Researcher: How does a small protein grip a mostly helical surface where greasy side chains lie among polar and charged ones? It has to cover the former without stranding the latter away from water. The target is inositol monophosphatase from Pseudomonadota, possibly just one domain of it.

Target sequence: MAQPVTAILSRQGELAARARKFTKGANEASLLVGHVVSRALKTREGGAAEDIVVNAMVGDLDRMIEQMRSAHP

The starting minibinder, of 76 residues: SSMYRRIIVNQVENLQDAAGVDASAFIASLQNATADEEVEEDPDLKGLSHVDRTIILKANKINRKLLVKVIEKAAS

Here is the predicted structure of the unmutated complex.
């Protein structure tokens, strides 16, 4: 279904702005956002509400930031 | 770093699945990337290792291509 793909892709800028607060630069932020977005695109099937999908992506991004910070103390 | 390589390979695999295309050649290129490959200078990549810069730059090109495919599939 096309709706989740559009919702996911439209949120890349917001995710990038969030990631930039916790990364060394735009390229590292872009890597995190790309991973979160690509995972959402892979696992999305139709029917999920847009706000649920977006909230899941934000949570996924926050977990990745935590993992990166733990790996690079 | 193996972390960046793993993240980017996983991203390409996810896009391959999302787009319904075969990206195995792209994945192999990323997994075989080495520090001795020539890469463009990019100020945003300052402070990263040469291998990490190579992997990120390759990924940018590949992801652009695959993302277009995802959008095309979603529009069809």
């Amino acid at each position: 279904m096309a709706q989740p793909v559009t919702a996911i892709l439209s949120r890349q800028g917001e995710l990038a702005a969030r990631a930039r607060k916790f990364t060394k630069g735009a390229n590292e932020a872009s890597l995190l956002v790309g991973h979160v977005v690509s995972r959402a695109l892979k696992t999305r099937e139709g029917g999920a509400a847009e706000d649920i999908v977006v909230n899941a992506m934000v949570g996924d991004l926050d977990r990745m930031i935590e993992q990166m910070r733990s790996a690079h103390p | 770093s193996s972390m960046y390589r793993r993240i980017i390979v996983n991203q390409v695999e996810n896009l391959q699945d999302a787009a319904g295309v075969d990206a195995s050649a792209f994945i192999a290129s990323l997994q075989n990337a080495t520090a001795d490959e020539e890469v463009e200078e990019d100020p945003d990549l300052k402070g990263l290792s040469h291998v990490d810069r190579t992997i990120i730059l390759k990924a940018n090109k590949i992801n652009r291509k695959l993302l277009v495919k995802v959008i095309e599939k979603a529009a069809s």

Modeller: None of these binders has been made or assayed, so structures and outcomes alike are predictions. The starting design has no reliable placement on the target, which leaves its residues' contacts unknown.

Researcher: The first trial is L45→Y, in a binder loop. What happens?

Modeller: Predicted binding is essentially unchanged, and the start remains the current lead. The tyrosine rests against target N27, with no evident benefit.

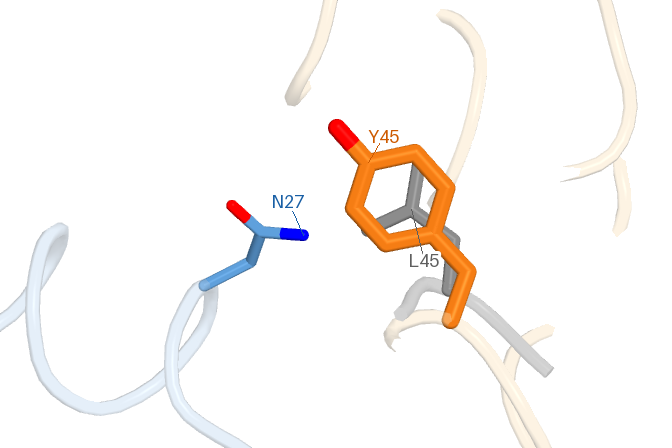
Binder L45→Y beside target N27, with the old side chain gray, the new one orange and target residues blue. These views use one predicted model apiece and draw its polar contacts as dashes; the text follows the consensus of the predictions, so the two can differ.

Researcher: What about N14→L, in binder helix 1?

Modeller: It is expected to reduce affinity. Leucine gives up the amide's ability to hydrogen bond, which may matter, but there is no dependable pose to show it.

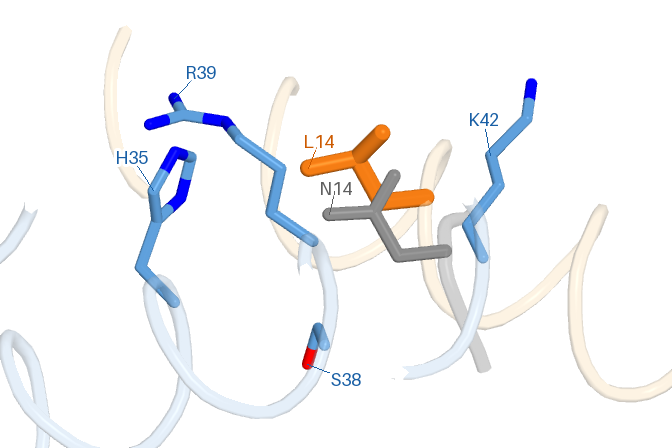
Binder N14→L with target H35, S38, R39 and K42.

Researcher: And I7→Q, in the same helix?

Modeller: That variant is less likely to bind, by the model. Its placement is uncertain, so the loss of nonpolar surface is only a possible cause.

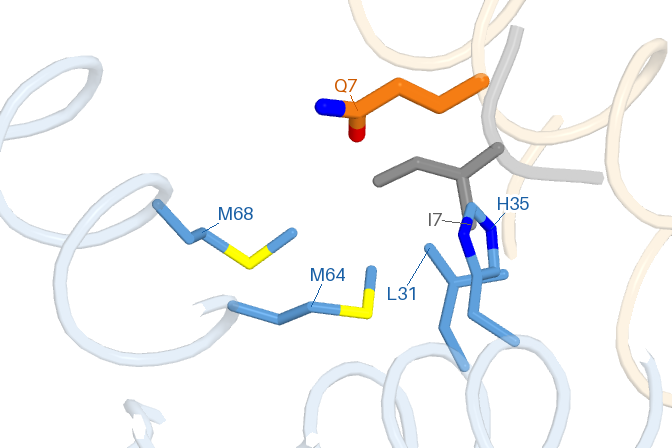
Binder I7→Q with target L31, H35, M64 and M68.

Researcher: D44→S removes a negative charge from the binder loop.

Modeller: Predicted binding stays about level, still without a settled pose, and the aspartate is retained.

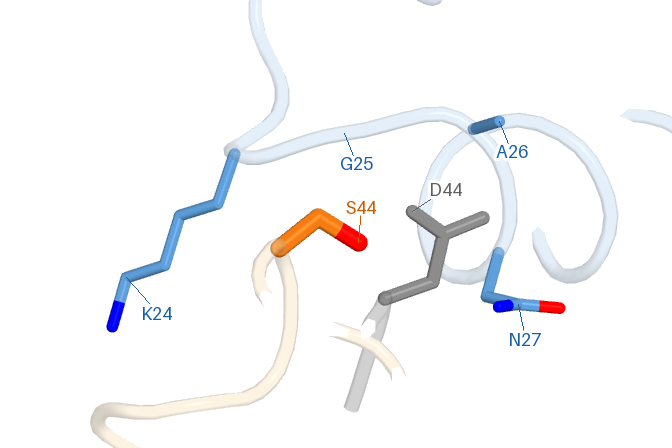
Binder D44→S with target K24, G25, A26 and N27.

Researcher: L15→V puts a shorter side chain in helix 1.

Modeller: It is predicted to bind more weakly. No contacts are available to explain this, though valine has less reach than leucine and suits helices less well.

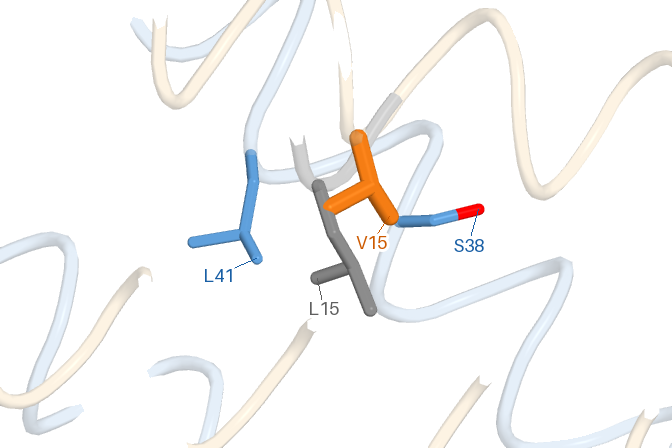
Binder L15→V with target S38 and L41.

Researcher: And the opposite exchange in binder helix 3, V70→L?

Modeller: Predicted binding is reduced. The larger side chain may fit poorly, but the complex is too uncertain to say.

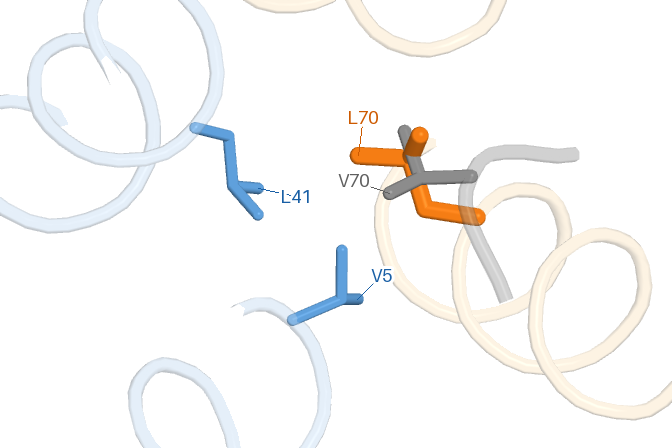
Binder V70→L with target V5 and L41.

Researcher: Next door, I71→F introduces an aromatic ring.

Modeller: Expected affinity is about the same, and the binder still finds no clear position. Isoleucine stays.

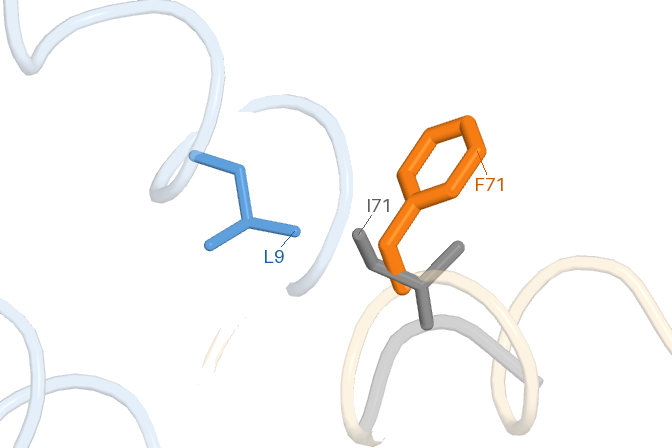
Binder I71→F with target L9.

Researcher: Back in helix 1, what does L15→K do?

Modeller: It is expected to reduce affinity, again with no trustworthy pose. Since valine and lysine both fall short, the position may prefer leucine's combination of size and nonpolar character.

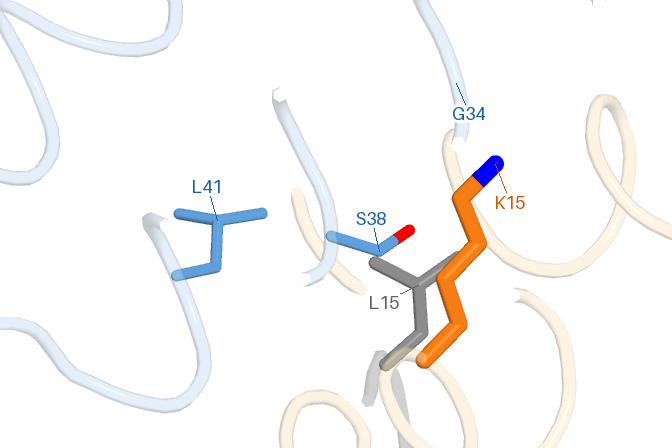
Binder L15→K with target G34, S38 and L41.

Researcher: N10→E adds an acid to helix 1 of the starting design.

Modeller: Predicted binding is improved, and this becomes the current lead. The binder now has a credible pose, in which E10 lies against target H35 and hydrogen bonds to it. Glutamate's longer reach and strong acceptor group plausibly help position the helix.

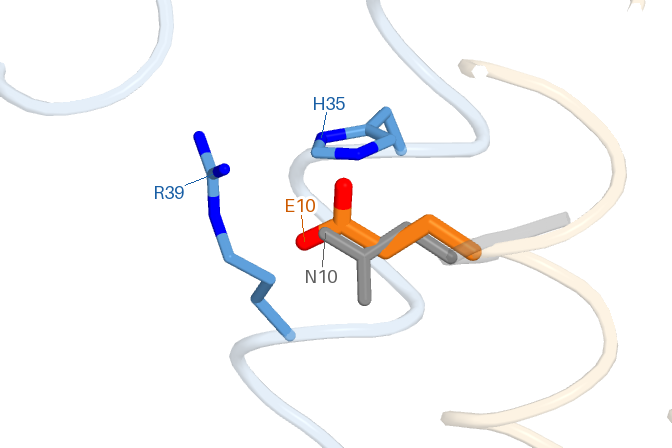
Binder N10→E with target H35 and R39.

Researcher: In that lead, neighbouring binder Q11 sits against target G34 and H35. What about Q11→M?

Modeller: It is predicted to bind more tightly and is carried forward. Methionine keeps both contacts and adds target S38. A flexible, nonpolar chain probably suits the helix surface left exposed by glycine.

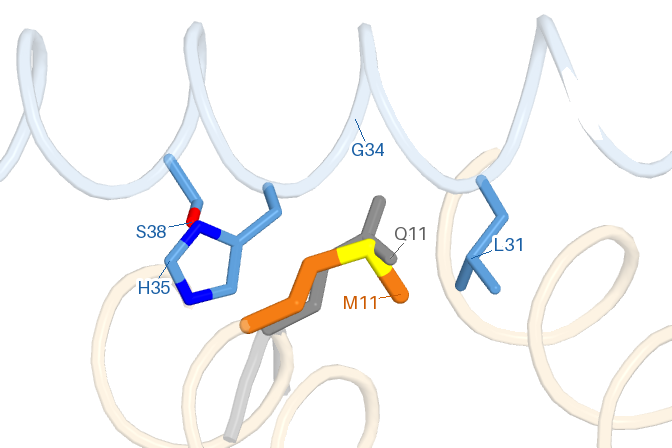
Binder Q11→M with target L31, G34, H35 and S38.

Researcher: L67→I alters a helix 3 residue that only grazes target L9, Q12, V37 and L41.

Modeller: Predicted binding is much the same, so the current lead stands. Isoleucine settles against target L9, perhaps just trading several faint contacts for a closer one.

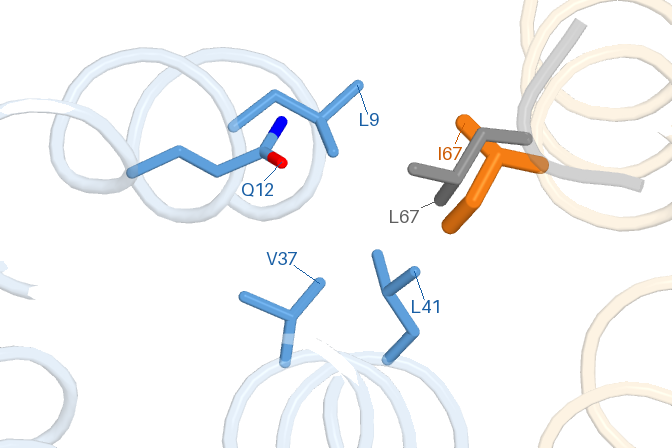
Binder L67→I with target L9, Q12, V37 and L41.

Researcher: Binder I71 rests on target L9. What does I71→V do?

Modeller: Expected affinity hardly moves, and the substitution is not kept. Valine only brushes L9. With phenylalanine also neutral earlier, this position seems tolerant of different nonpolar shapes.

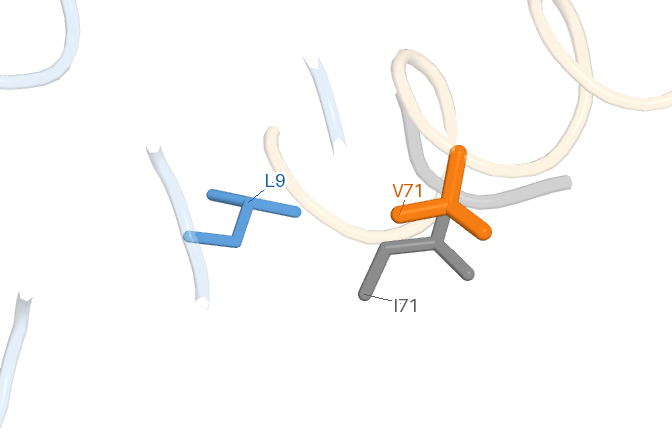
Binder I71→V with target L9.

Researcher: Y4→V replaces a helix 1 tyrosine that hydrogen bonds to target E28 and leans on target L31 and M68.

Modeller: The variant is far less likely to bind, by the model, and can no longer be placed reliably. Valine has neither the hydroxyl nor the broad ring, so it probably removes an anchor.

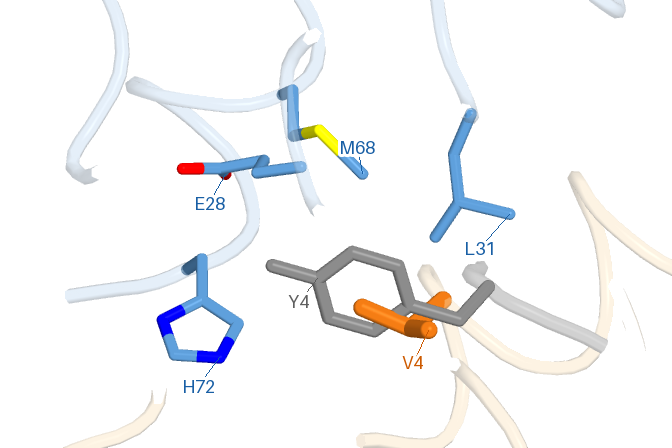
Binder Y4→V with target E28, L31, M68 and H72.

Researcher: In the loop, binder D42 hydrogen bonds to target N27. How does D42→A fare?

Modeller: It is expected to enhance affinity and joins the current lead. Alanine scarcely reaches N27, but binder D44 now sits against that residue and hydrogen bonds to its side chain and backbone. Removing one aspartate may let the nearby one take up a better arrangement.

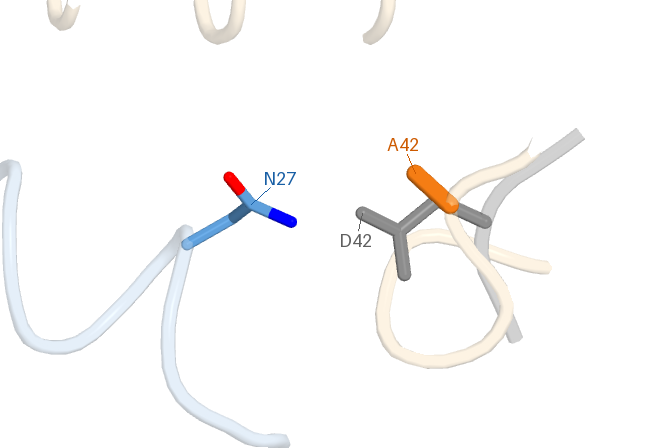
Binder D42→A with target N27.

Researcher: N14→E/L45→T is a pair. Binder N14 hydrogen bonds to target S38 and contacts both it and K42, while binder L45 lies against target N27.

Modeller: Predicted binding is sharply reduced, and the pose shifts. E14 contacts and hydrogen bonds to target H35 instead, and T45 hardly meets N27. Binder Y4 and I7 lose target L31, and binder M3 loses target M68. New contacts link binder Y4 to target H72, and binder M11 to target L31 and L32. Glutamate may pull the helix out of register, but neither substitution is examined alone.

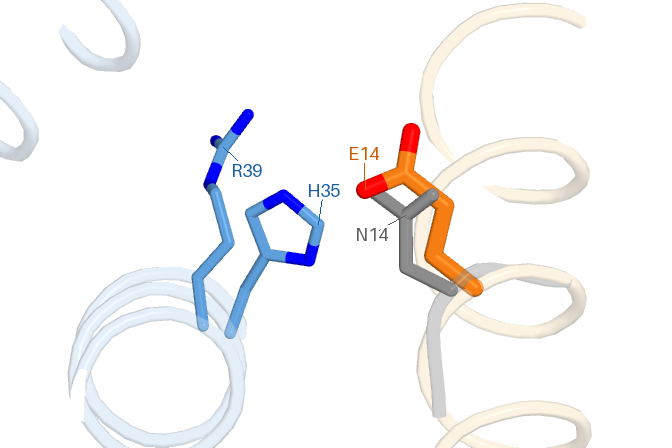
Binder N14→E with target H35 and R39, the old binder laid onto the new pose.

Researcher: And M3→Y/L57→N? Binder M3, in helix 1, touches target Q67 and M68, while L57, in helix 3, skims target N27.

Modeller: This pair is predicted to bind much more weakly. Y3 keeps those contacts, adds target H72 and hydrogen bonds to the backbone of target M64. N57 still skims N27, but binder N60 loses its hydrogen bond to that residue's backbone. That loss might outweigh the gains, though the effects of the two substitutions cannot be separated.

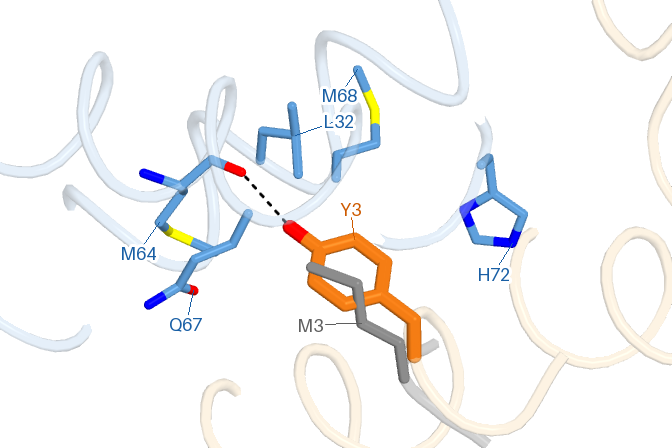
Binder M3→Y with target L32, M64, Q67, M68 and H72.

Researcher: I8→A/A59→G trims helices 1 and 3. Binder I8 presses on target L31, which binder A59 only just reaches.

Modeller: The design is more likely to bind, by the model, and both substitutions are kept. A8 and G59 have little contact with L31, and binder Y4 loses its packing there. However, binder M11 now meets L31, binder L48 meets target K24, and binder N60 meets target S30. Less bulk may let these other residues settle in, but the credit belongs to the pair.

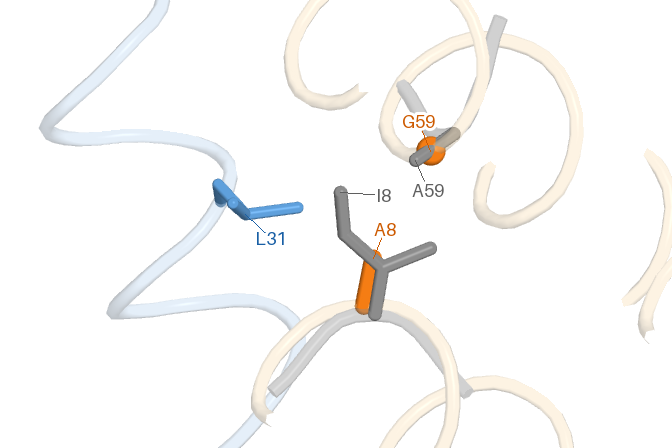
Binder I8→A/A59→G with target L31.

Researcher: What of L45→N/G59→S? Binder L45 rests on target N27, and G59 has that faint contact with target L31.

Modeller: Predicted binding is effectively unchanged, so the current lead stays. N45 lightly touches target K24, N27 and E28, and S59 remains marginal at L31. Binder Y4, I56 and L57 gain contacts with target M68, E28 and N27 respectively, while binder D44 loses its packing and backbone hydrogen bond at N27. The changes may cancel out.

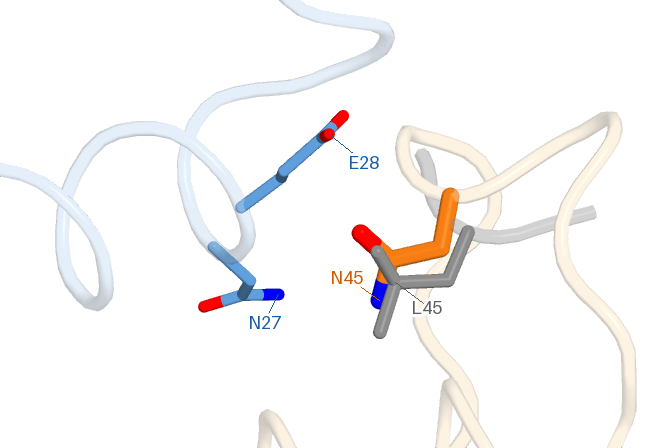
Binder L45→N with target N27 and E28.

Researcher: Which design ranks highest overall?

Modeller: The one carrying I8→A/N10→E/Q11→M/D42→A/A59→G. It is predicted to bind far more tightly than the start, and its interface is modelled with confidence.

Its sequence: SSMYRRIAVEMVENLQDAAGVDASAFIASLQNATADEEVEEAPDLKGLSHVDRTIILKGNKINRKLLVKVIEKAAS

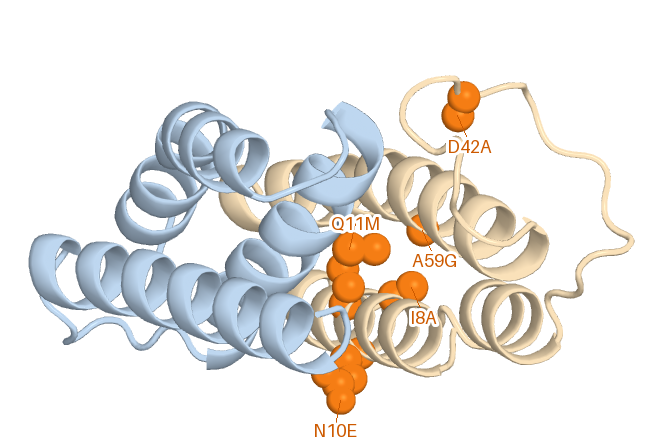
The whole final complex, with the target pale blue, the binder pale orange and side chains that differ from the start as orange spheres.

Researcher: So what does this target want from a binder?

Modeller: The predictions favor a helix 1 that combines nonpolar packing with well-placed polar groups. Binder I7 and M11 cover the target surface around L31, G34 and H35, with binder L15 against target S38. Around them, binder Y4, E10 and N14 hydrogen bond to target E28, H35 and S38 respectively, and binder D17 forms a salt bridge with target K42.

They also favor hydrogen-bonding partners for target N27, supplied by binder D44 and N60, with a small alanine at binder position 42. Small residues at 8 and 59 are favored together. In helix 3, nonpolar V70, I71 and A74 meet target L41, L9 and V5, and binder positions 45, 67 and 71 allow some variation.

The predictions argue against shrinking binder Y4 to valine, making I7 polar, putting leucine at 14 or 70, and shortening or charging L15, as well as the pairs N14→E/L45→T and M3→Y/L57→N. Judge each substitution across the whole interface, because a gain at the altered residue can come with a loss elsewhere.